# Edits to a nanobody against a Bacillales DeoR family transcriptional regulator

Target, a DeoR family transcriptional regulator from Bacillales (possibly one domain of it): MNELVASIRSEKSPLSGQSHRSSGNFSTEVLPTGTKRLLWEVVGGGVDPYDITFDVKKDVSGGSDPTELSGVISGNTSKVINARSLYIANPSGAQSSFIVNVYVVL

Starting nanobody (VHH): EVQLVESGGGLVKPGGSLRLSCAASGFTFSLNFMAWFRQAPGKEREFVSAISPLGITKYARSVKGRFTISRDNAKNSLYLQMNSLRAEDTAVYYCAAVETTKNVDLVSQWEYWGQGTLVTVSS

In silico complex, binder last:
Amino acid sequence: MNELVASIRSEKSPLSGQSHRSSGNFSTEVLPTGTKRLLWEVVGGGVDPYDITFDVKKDVSGGSDPTELSGVISGNTSKVINARSLYIANPSGAQSSFIVNVYVVL
Amino acid sequence: EVQLVESGGGLVKPGGSLRLSCAASGFTFSLNFMAWFRQAPGKEREFVSAISPLGITKYARSVKGRFTISRDNAKNSLYLQMNSLRAEDTAVYYCAAVETTKNVDLVSQWEYWGQGTLVTVSS
Repeated sequence: MNELVASIRSEKSPLSGQSHRSSGNFSTEVLPTGTKRLLWEVVGGGVDPYDITFDVKKDVSGGSDPTELSGVISGNTSKVINARSLYIANPSGAQSSFIVNVYVVL
Repeated sequence: EVQLVESGGGLVKPGGSLRLSCAASGFTFSLNFMAWFRQAPGKEREFVSAISPLGITKYARSVKGRFTISRDNAKNSLYLQMNSLRAEDTAVYYCAAVETTKNVDLVSQWEYWGQGTLVTVSS
């Protein structure tokens, strides 16, 4: 049983190859007790979901933002990330904006 | 121990249909990407279809519209419905599983494999 804990709109990738922040922030700081993994889903984007990749970065004060996950495709799970502020970065493959849904797996 | 066991292969005439099954055990089926690959004699193993933990499907261009991948998480089973079969579909069909991947099309991305089931399309 997978509980939705975040739903974030991400803009499509820019035309340039420069690193790019593409969403507002979301939080995984507080998760249901017993959470074992996070599950990442892409909705929209105007293409096959498997053709969209994105990174997840932690928004920190000062310095470079750490990359928590790189090259995520829809349906991937990850270890738990407990972070107050995260964002979607460097989307590739999308033809329009898309939604990233984040579920917990107990 | 992880096991993937394919069944349903056989001989069929062009234009016919077959349904392949893959029974899975030894891992959390519902959290895995599942796929079908195939290998014809003298050729490399090639992608046929994949289905995510959330039910999102992808098909090789050569099979899209003729094949349908599905999964039944309650039965830990993966299926491939193959319609309008052609001689070029003749191959050993393999079931595959992986928890995470960056590209479902690549053979190297898949961790667990079955032994295969032979499909022959011939007059």

The site spanned target strands carrying Leu39, Glu41, Gly75, Asn76 and Val105, a helical stretch from Pro49 to Asp51, and the loop residues Ile73 and Ser74. In the starting binder, Phe33 of CDR1 lay against target Tyr50, Ile73, Gly75 and Asn76. CDR2 reached both helix and strands, while CDR3 met Tyr50 and Asn76.

Every structure and binding outcome here came from prediction, and nothing was measured. Residues are numbered sequentially along each chain, not by an antibody scheme. Each candidate was built from and compared with the template, meaning the best design up to that point.

## S52F

Replacing Ser52 in CDR2 with phenylalanine made the modelled interaction weaker. The serine had rested against target Tyr50 and shared a backbone hydrogen bond with it. The candidate could not be placed reliably on the target, so its contacts were unknown, but an aromatic ring may have been too bulky beside Tyr50. The edit was dropped.

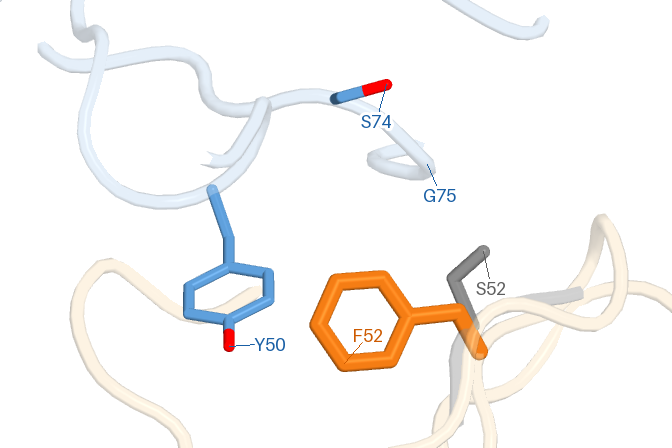
S52F beside target Tyr50, Ser74 and Gly75, with the old side chain in gray, the new one in orange and target residues in blue. Dashes in these pictures mark polar contacts in a single prediction; a bond that most other predictions lack is treated as absent in the text.

## S52D

With aspartate at binder position 52, predicted affinity decreased. No dependable binding geometry emerged to compare with serine's contacts to target Tyr50. Aspartate is much smaller than phenylalanine, so charge was the likelier problem: a carboxylate is costly to bury, especially near acidic target residues such as Glu41 and Asp51. The template kept Ser52.

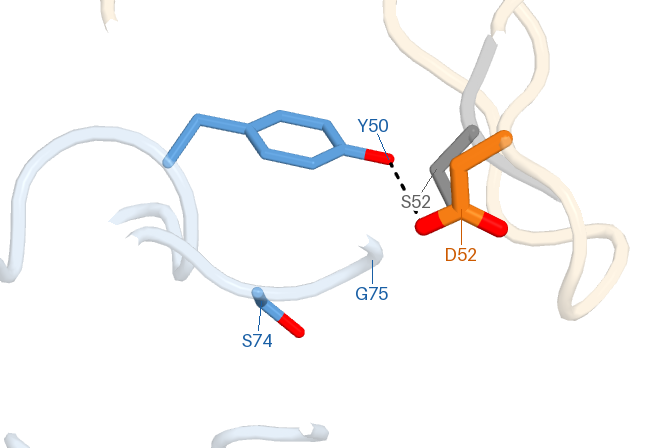
S52D shown with target Tyr50, Ser74 and Gly75.

## I56Y

Tyrosine in place of Ile56 in CDR2 left predicted affinity about the same. Like isoleucine, it lay against target Pro49 and Tyr50 and made a backbone hydrogen bond to Tyr50. It also reached target Ser74 and hydrogen-bonded to Glu41. Elsewhere, binder Leu54 gained contact with target Gly75, but binder Lys58 lost its salt bridge to target Asp51. These changes may have offset one another, and the edit was not kept.

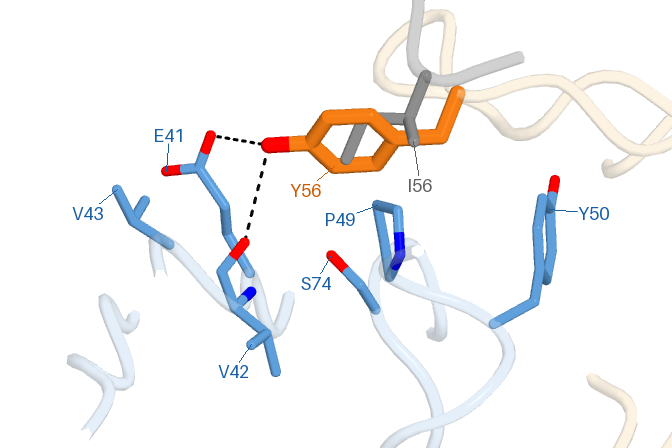
I56Y among target Glu41, Pro49, Tyr50 and Ser74.

## S52N

Changing binder Ser52 to asparagine produced a large predicted gain. Serine had engaged only target Tyr50. Asparagine sat against that residue and hydrogen-bonded to it, while also bonding to the backbone of target Ser74. Binder Leu54 picked up target Gly75, and the salt bridge from binder Lys58 to target Asp51 was lost.

Those last changes had also accompanied I56Y without net benefit, which pointed to the asparagine itself. Its neutral amide probably linked the target's helix and loop by donating a hydrogen bond, something the similarly sized aspartate side chain normally cannot do. This candidate became the template.

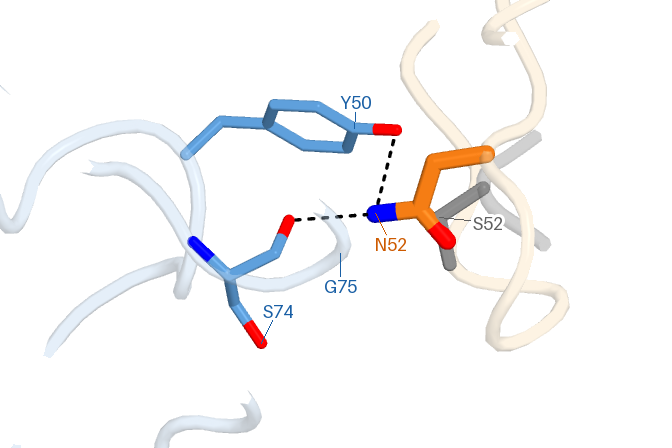
S52N next to target Tyr50, Ser74 and Gly75.

## T101V

Swapping Thr101 in CDR3 for valine made no appreciable difference to the modelled interaction. The backbone hydrogen bond to target Asn76 survived the exchange of a hydroxyl for a methyl, as a main-chain contact readily can. The neighboring binder Thr100 traded its packing against Asn76 for a hydrogen bond to the backbone of target Thr77. The template retained Thr101.

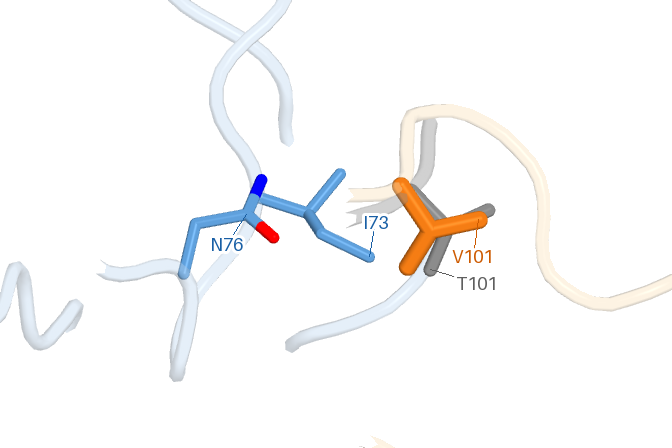
T101V with target Ile73 and Asn76.

## K58R

When Lys58 in CDR2 became arginine, predicted affinity increased. In the template, lysine had only leaned on target Tyr50. Arginine preserved that contact and formed salt bridges with target Asp48 and Asp51. Both side chains are positive, so the benefit probably came from geometry, with the broad guanidinium group spanning carboxylates that lysine's amine had not held together. The edit was carried forward alongside S52N.

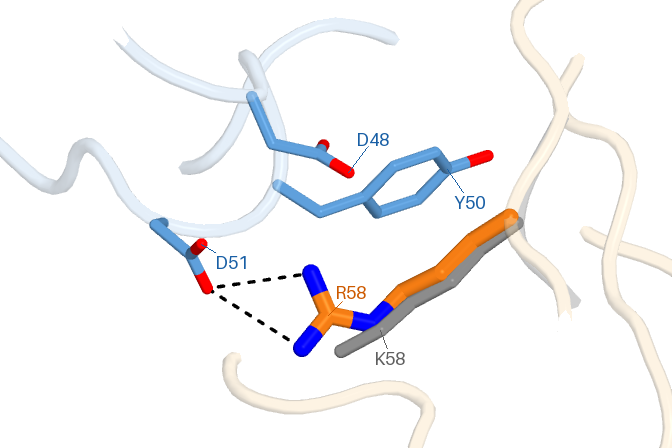
K58R beside target Asp48, Tyr50 and Asp51.

## V104Y

Substituting tyrosine for Val104 in CDR3 caused a large predicted loss. Valine had supplied a compact nonpolar contact with target Tyr50, whereas the tyrosine candidate had no trustworthy placement. Binder Phe33 and several CDR2 residues already surrounded Tyr50, so there may have been no room for another ring. Val104 stayed.

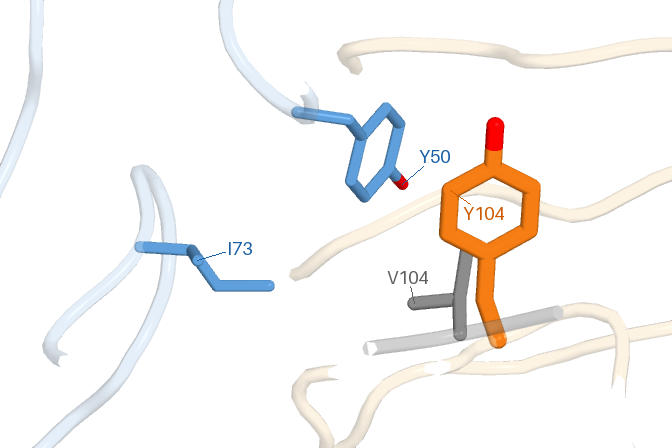
V104Y shown with target Tyr50 and Ile73.

## T101S

Serine at binder position 101 left the modelled interaction essentially unchanged. It made the same backbone hydrogen bond to target Asn76 as threonine. Together with T101V, this suggested that neither the methyl nor the hydroxyl of threonine mattered much on its own. The edit was not adopted.

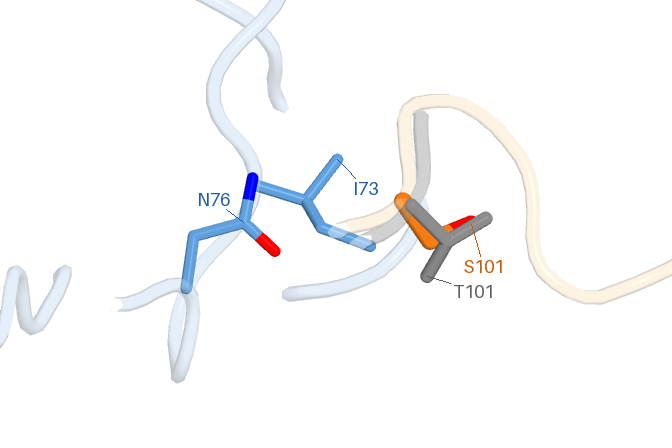
T101S next to target Ile73 and Asn76.

## E99L

Exchanging Glu99 in CDR3 for leucine made the modelled interaction stronger. Glutamate had formed a salt bridge with target Arg37, while leucine only grazed Arg37, Asn76 and Thr77, so the contacts alone did not explain the result. Possibly the salt bridge had not repaid the cost of stripping water from the carboxylate, or leucine better supported the shape of CDR3. Leu99 joined Asn52 and Arg58 in the template.

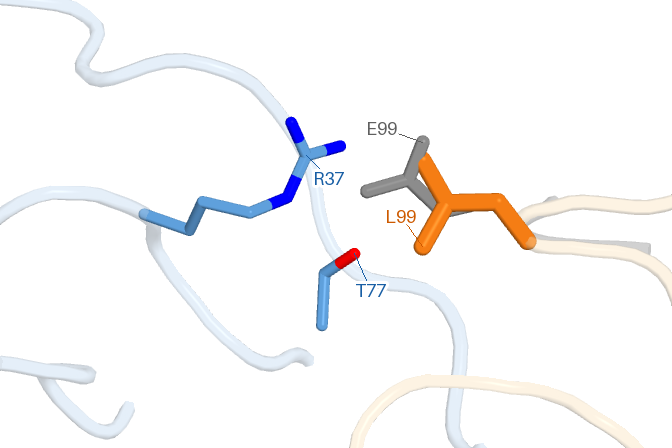
E99L with target Arg37 and Thr77.

## T100S

Trimming Thr100 in CDR3 to serine gave a predicted loss. Threonine had lightly brushed target Arg37, Asn76 and Thr77, and serine remained marginally in touch with only Asn76 and Thr77. Such a faint difference was a thin explanation. Threonine's branched side chain may also have restrained the loop in a way serine could not. The template kept Thr100.

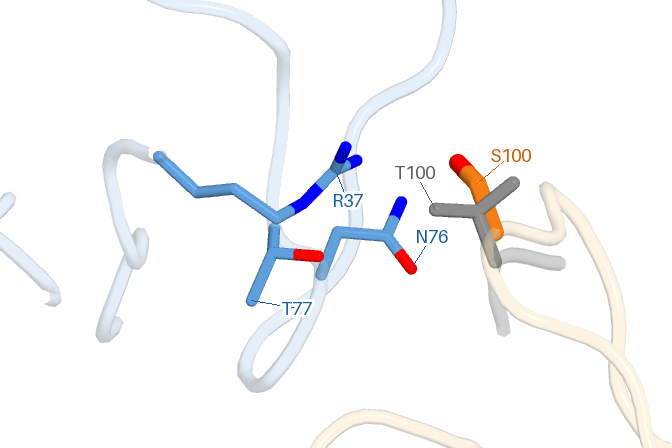
T100S among target Arg37, Asn76 and Thr77.

## L99N

With binder Leu99 changed to asparagine, predicted affinity decreased. Leucine's glancing contacts gave way to a hydrogen bond with target Arg37, and binder Thr100 settled against target Asn76. Glutamate and asparagine had now both bonded to Arg37 and both fared worse than leucine. The position seemed to value nonpolar character above a polar link to that arginine, and Leu99 was retained.

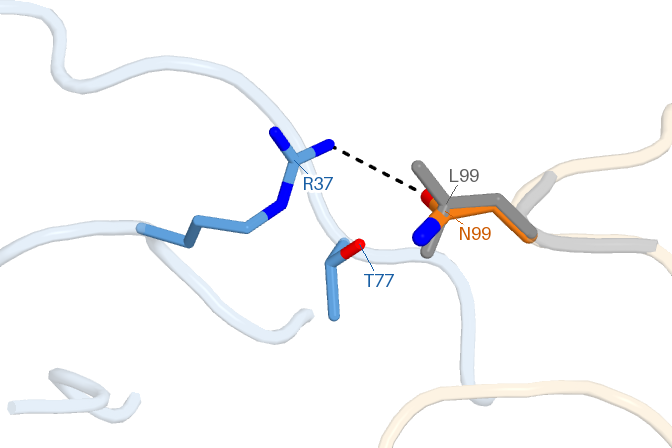
L99N beside target Arg37 and Thr77.

## K102N

Putting asparagine in place of Lys102 in CDR3 brought neither a clear predicted gain nor a loss. Lysine had hydrogen-bonded to the backbone of target Ser70 and lain against Gly71. The shorter asparagine merely skimmed target Gly71 and Ile73, while binder Thr100 gained packing against target Asn76. Either the lysine contacts were worth little or that adjustment compensated for them. The template was unchanged.

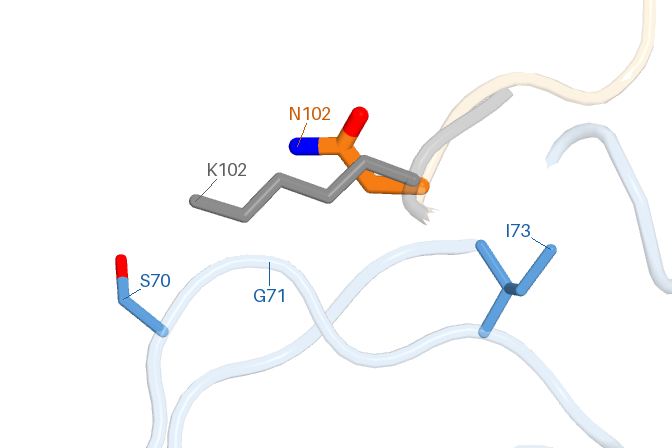
K102N shown with target Ser70, Gly71 and Ile73.

## L54Y

Converting Leu54 in CDR2 to tyrosine made the modelled interaction much weaker. The ring maintained leucine's contacts with target Leu39, Glu41 and Gly75 and added target Tyr103. However, binder Asn52 lost a hydrogen bond to target Tyr50. The larger side chain may have displaced CDR2 enough to spoil the fit of Asn52, at a cost the extra contact could not cover. The edit was discarded.

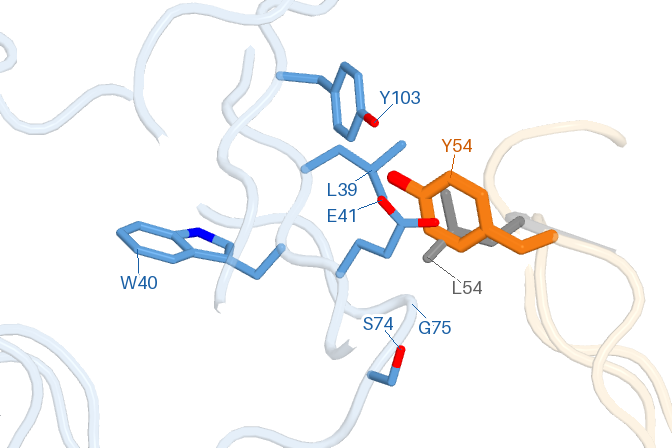
L54Y among target Leu39, Glu41, Gly75 and Tyr103.

## P53S

After Pro53 in CDR2 was changed to serine, predicted affinity held about steady. Proline's packing against target Gly75 was replaced by a hydrogen bond to that residue's backbone, and binder Ile56 lost contact with target Pro49. Glycine leaves its main chain accessible, which may have let a small nonpolar ring and a hydroxyl serve about equally well. Pro53 remained in the template.

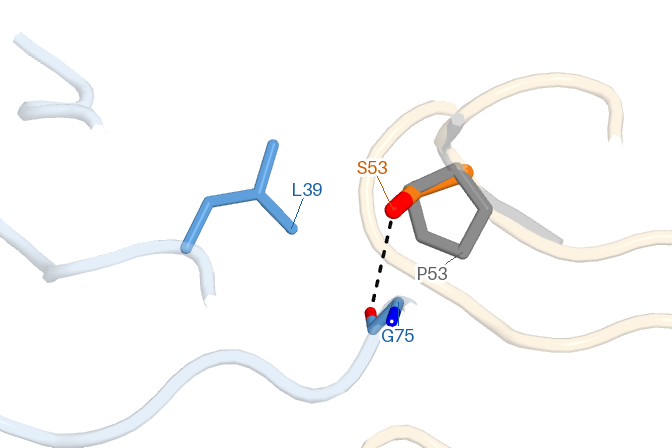
P53S next to target Leu39 and Gly75.

## F33V

Valine in place of Phe33 in CDR1 led to a large predicted loss. The phenyl ring had covered target Tyr50, Ile73, Gly75 and Asn76, whereas valine scarcely reached Asn76. Binder Arg58 also lost its salt bridge to target Asp48. Hydrophobicity alone was apparently insufficient here, and the ring's breadth was probably needed to fill the space between helix, loop and strand. Phe33 was kept.

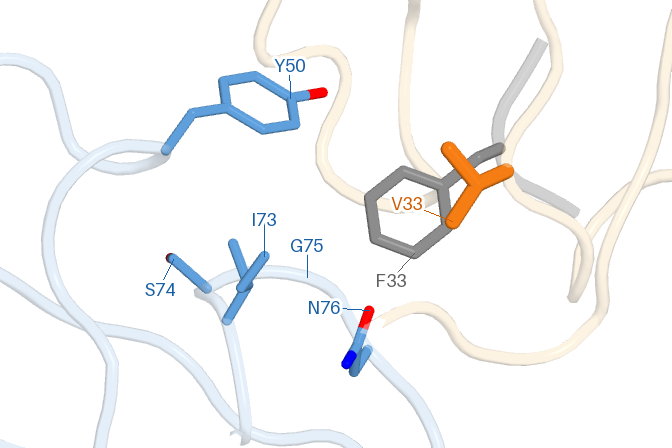
F33V with target Tyr50, Ile73, Gly75 and Asn76.

## T101S on the Leu99 template

Serine again replaced binder Thr101, this time with Leu99 nearby, and predicted affinity stayed about level. The backbone hydrogen bond to target Asn76 was present before and after. The change at position 99 had apparently not made this position more selective, and the edit was not carried forward.

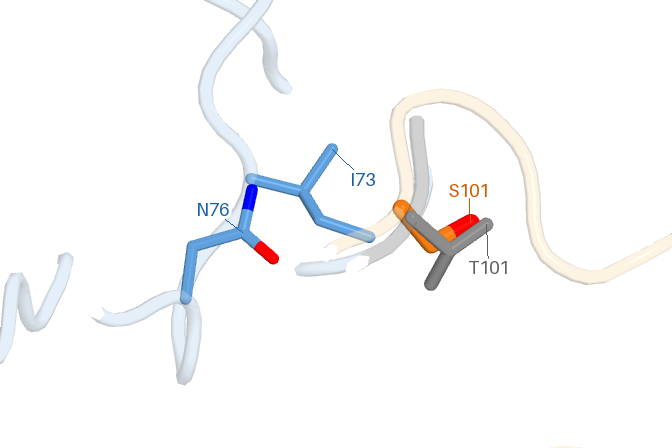
T101S beside target Ile73 and Asn76.

## The best design: S52N+K58R+E99L

Sequence of the final template: EVQLVESGGGLVKPGGSLRLSCAASGFTFSLNFMAWFRQAPGKEREFVSAINPLGITRYARSVKGRFTISRDNAKNSLYLQMNSLRAEDTAVYYCAAVLTTKNVDLVSQWEYWGQGTLVTVSS

This design showed a large predicted gain over the starting nanobody, and its interface was modelled with confidence.

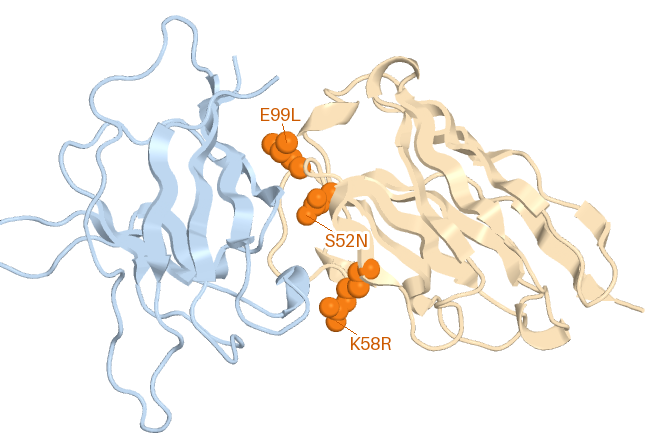
The whole final complex, with the target in pale blue, the binder in pale orange and the side chains changed by S52N+K58R+E99L as orange spheres.

## What this target wants from a binder

The predictions favored a binder that enclosed target Tyr50 and tied it to the stretch from Ile73 to Asn76. That meant a broad aromatic ring at binder position 33, a neutral amide at 52 to bond with target Tyr50 and the Ser74 backbone, and arginine at 58 to pair with target Asp48 and Asp51. Aliphatic Leu54 and Val104 suited the binder's flanking contacts. In CDR3, leucine at 99 and threonine at 100 were preferred despite little direct contact, while positions 53, 56, 101 and 102 of the binder tolerated the substitutions tried.

The models disfavored phenylalanine or aspartate at binder position 52, bulky tyrosine at 54 or 104, smaller side chains at 33 or 100, and the polar residues tried at 99. An added contact did not reliably raise predicted affinity, particularly when it came at the expense of the hydrogen bonding around Asn52.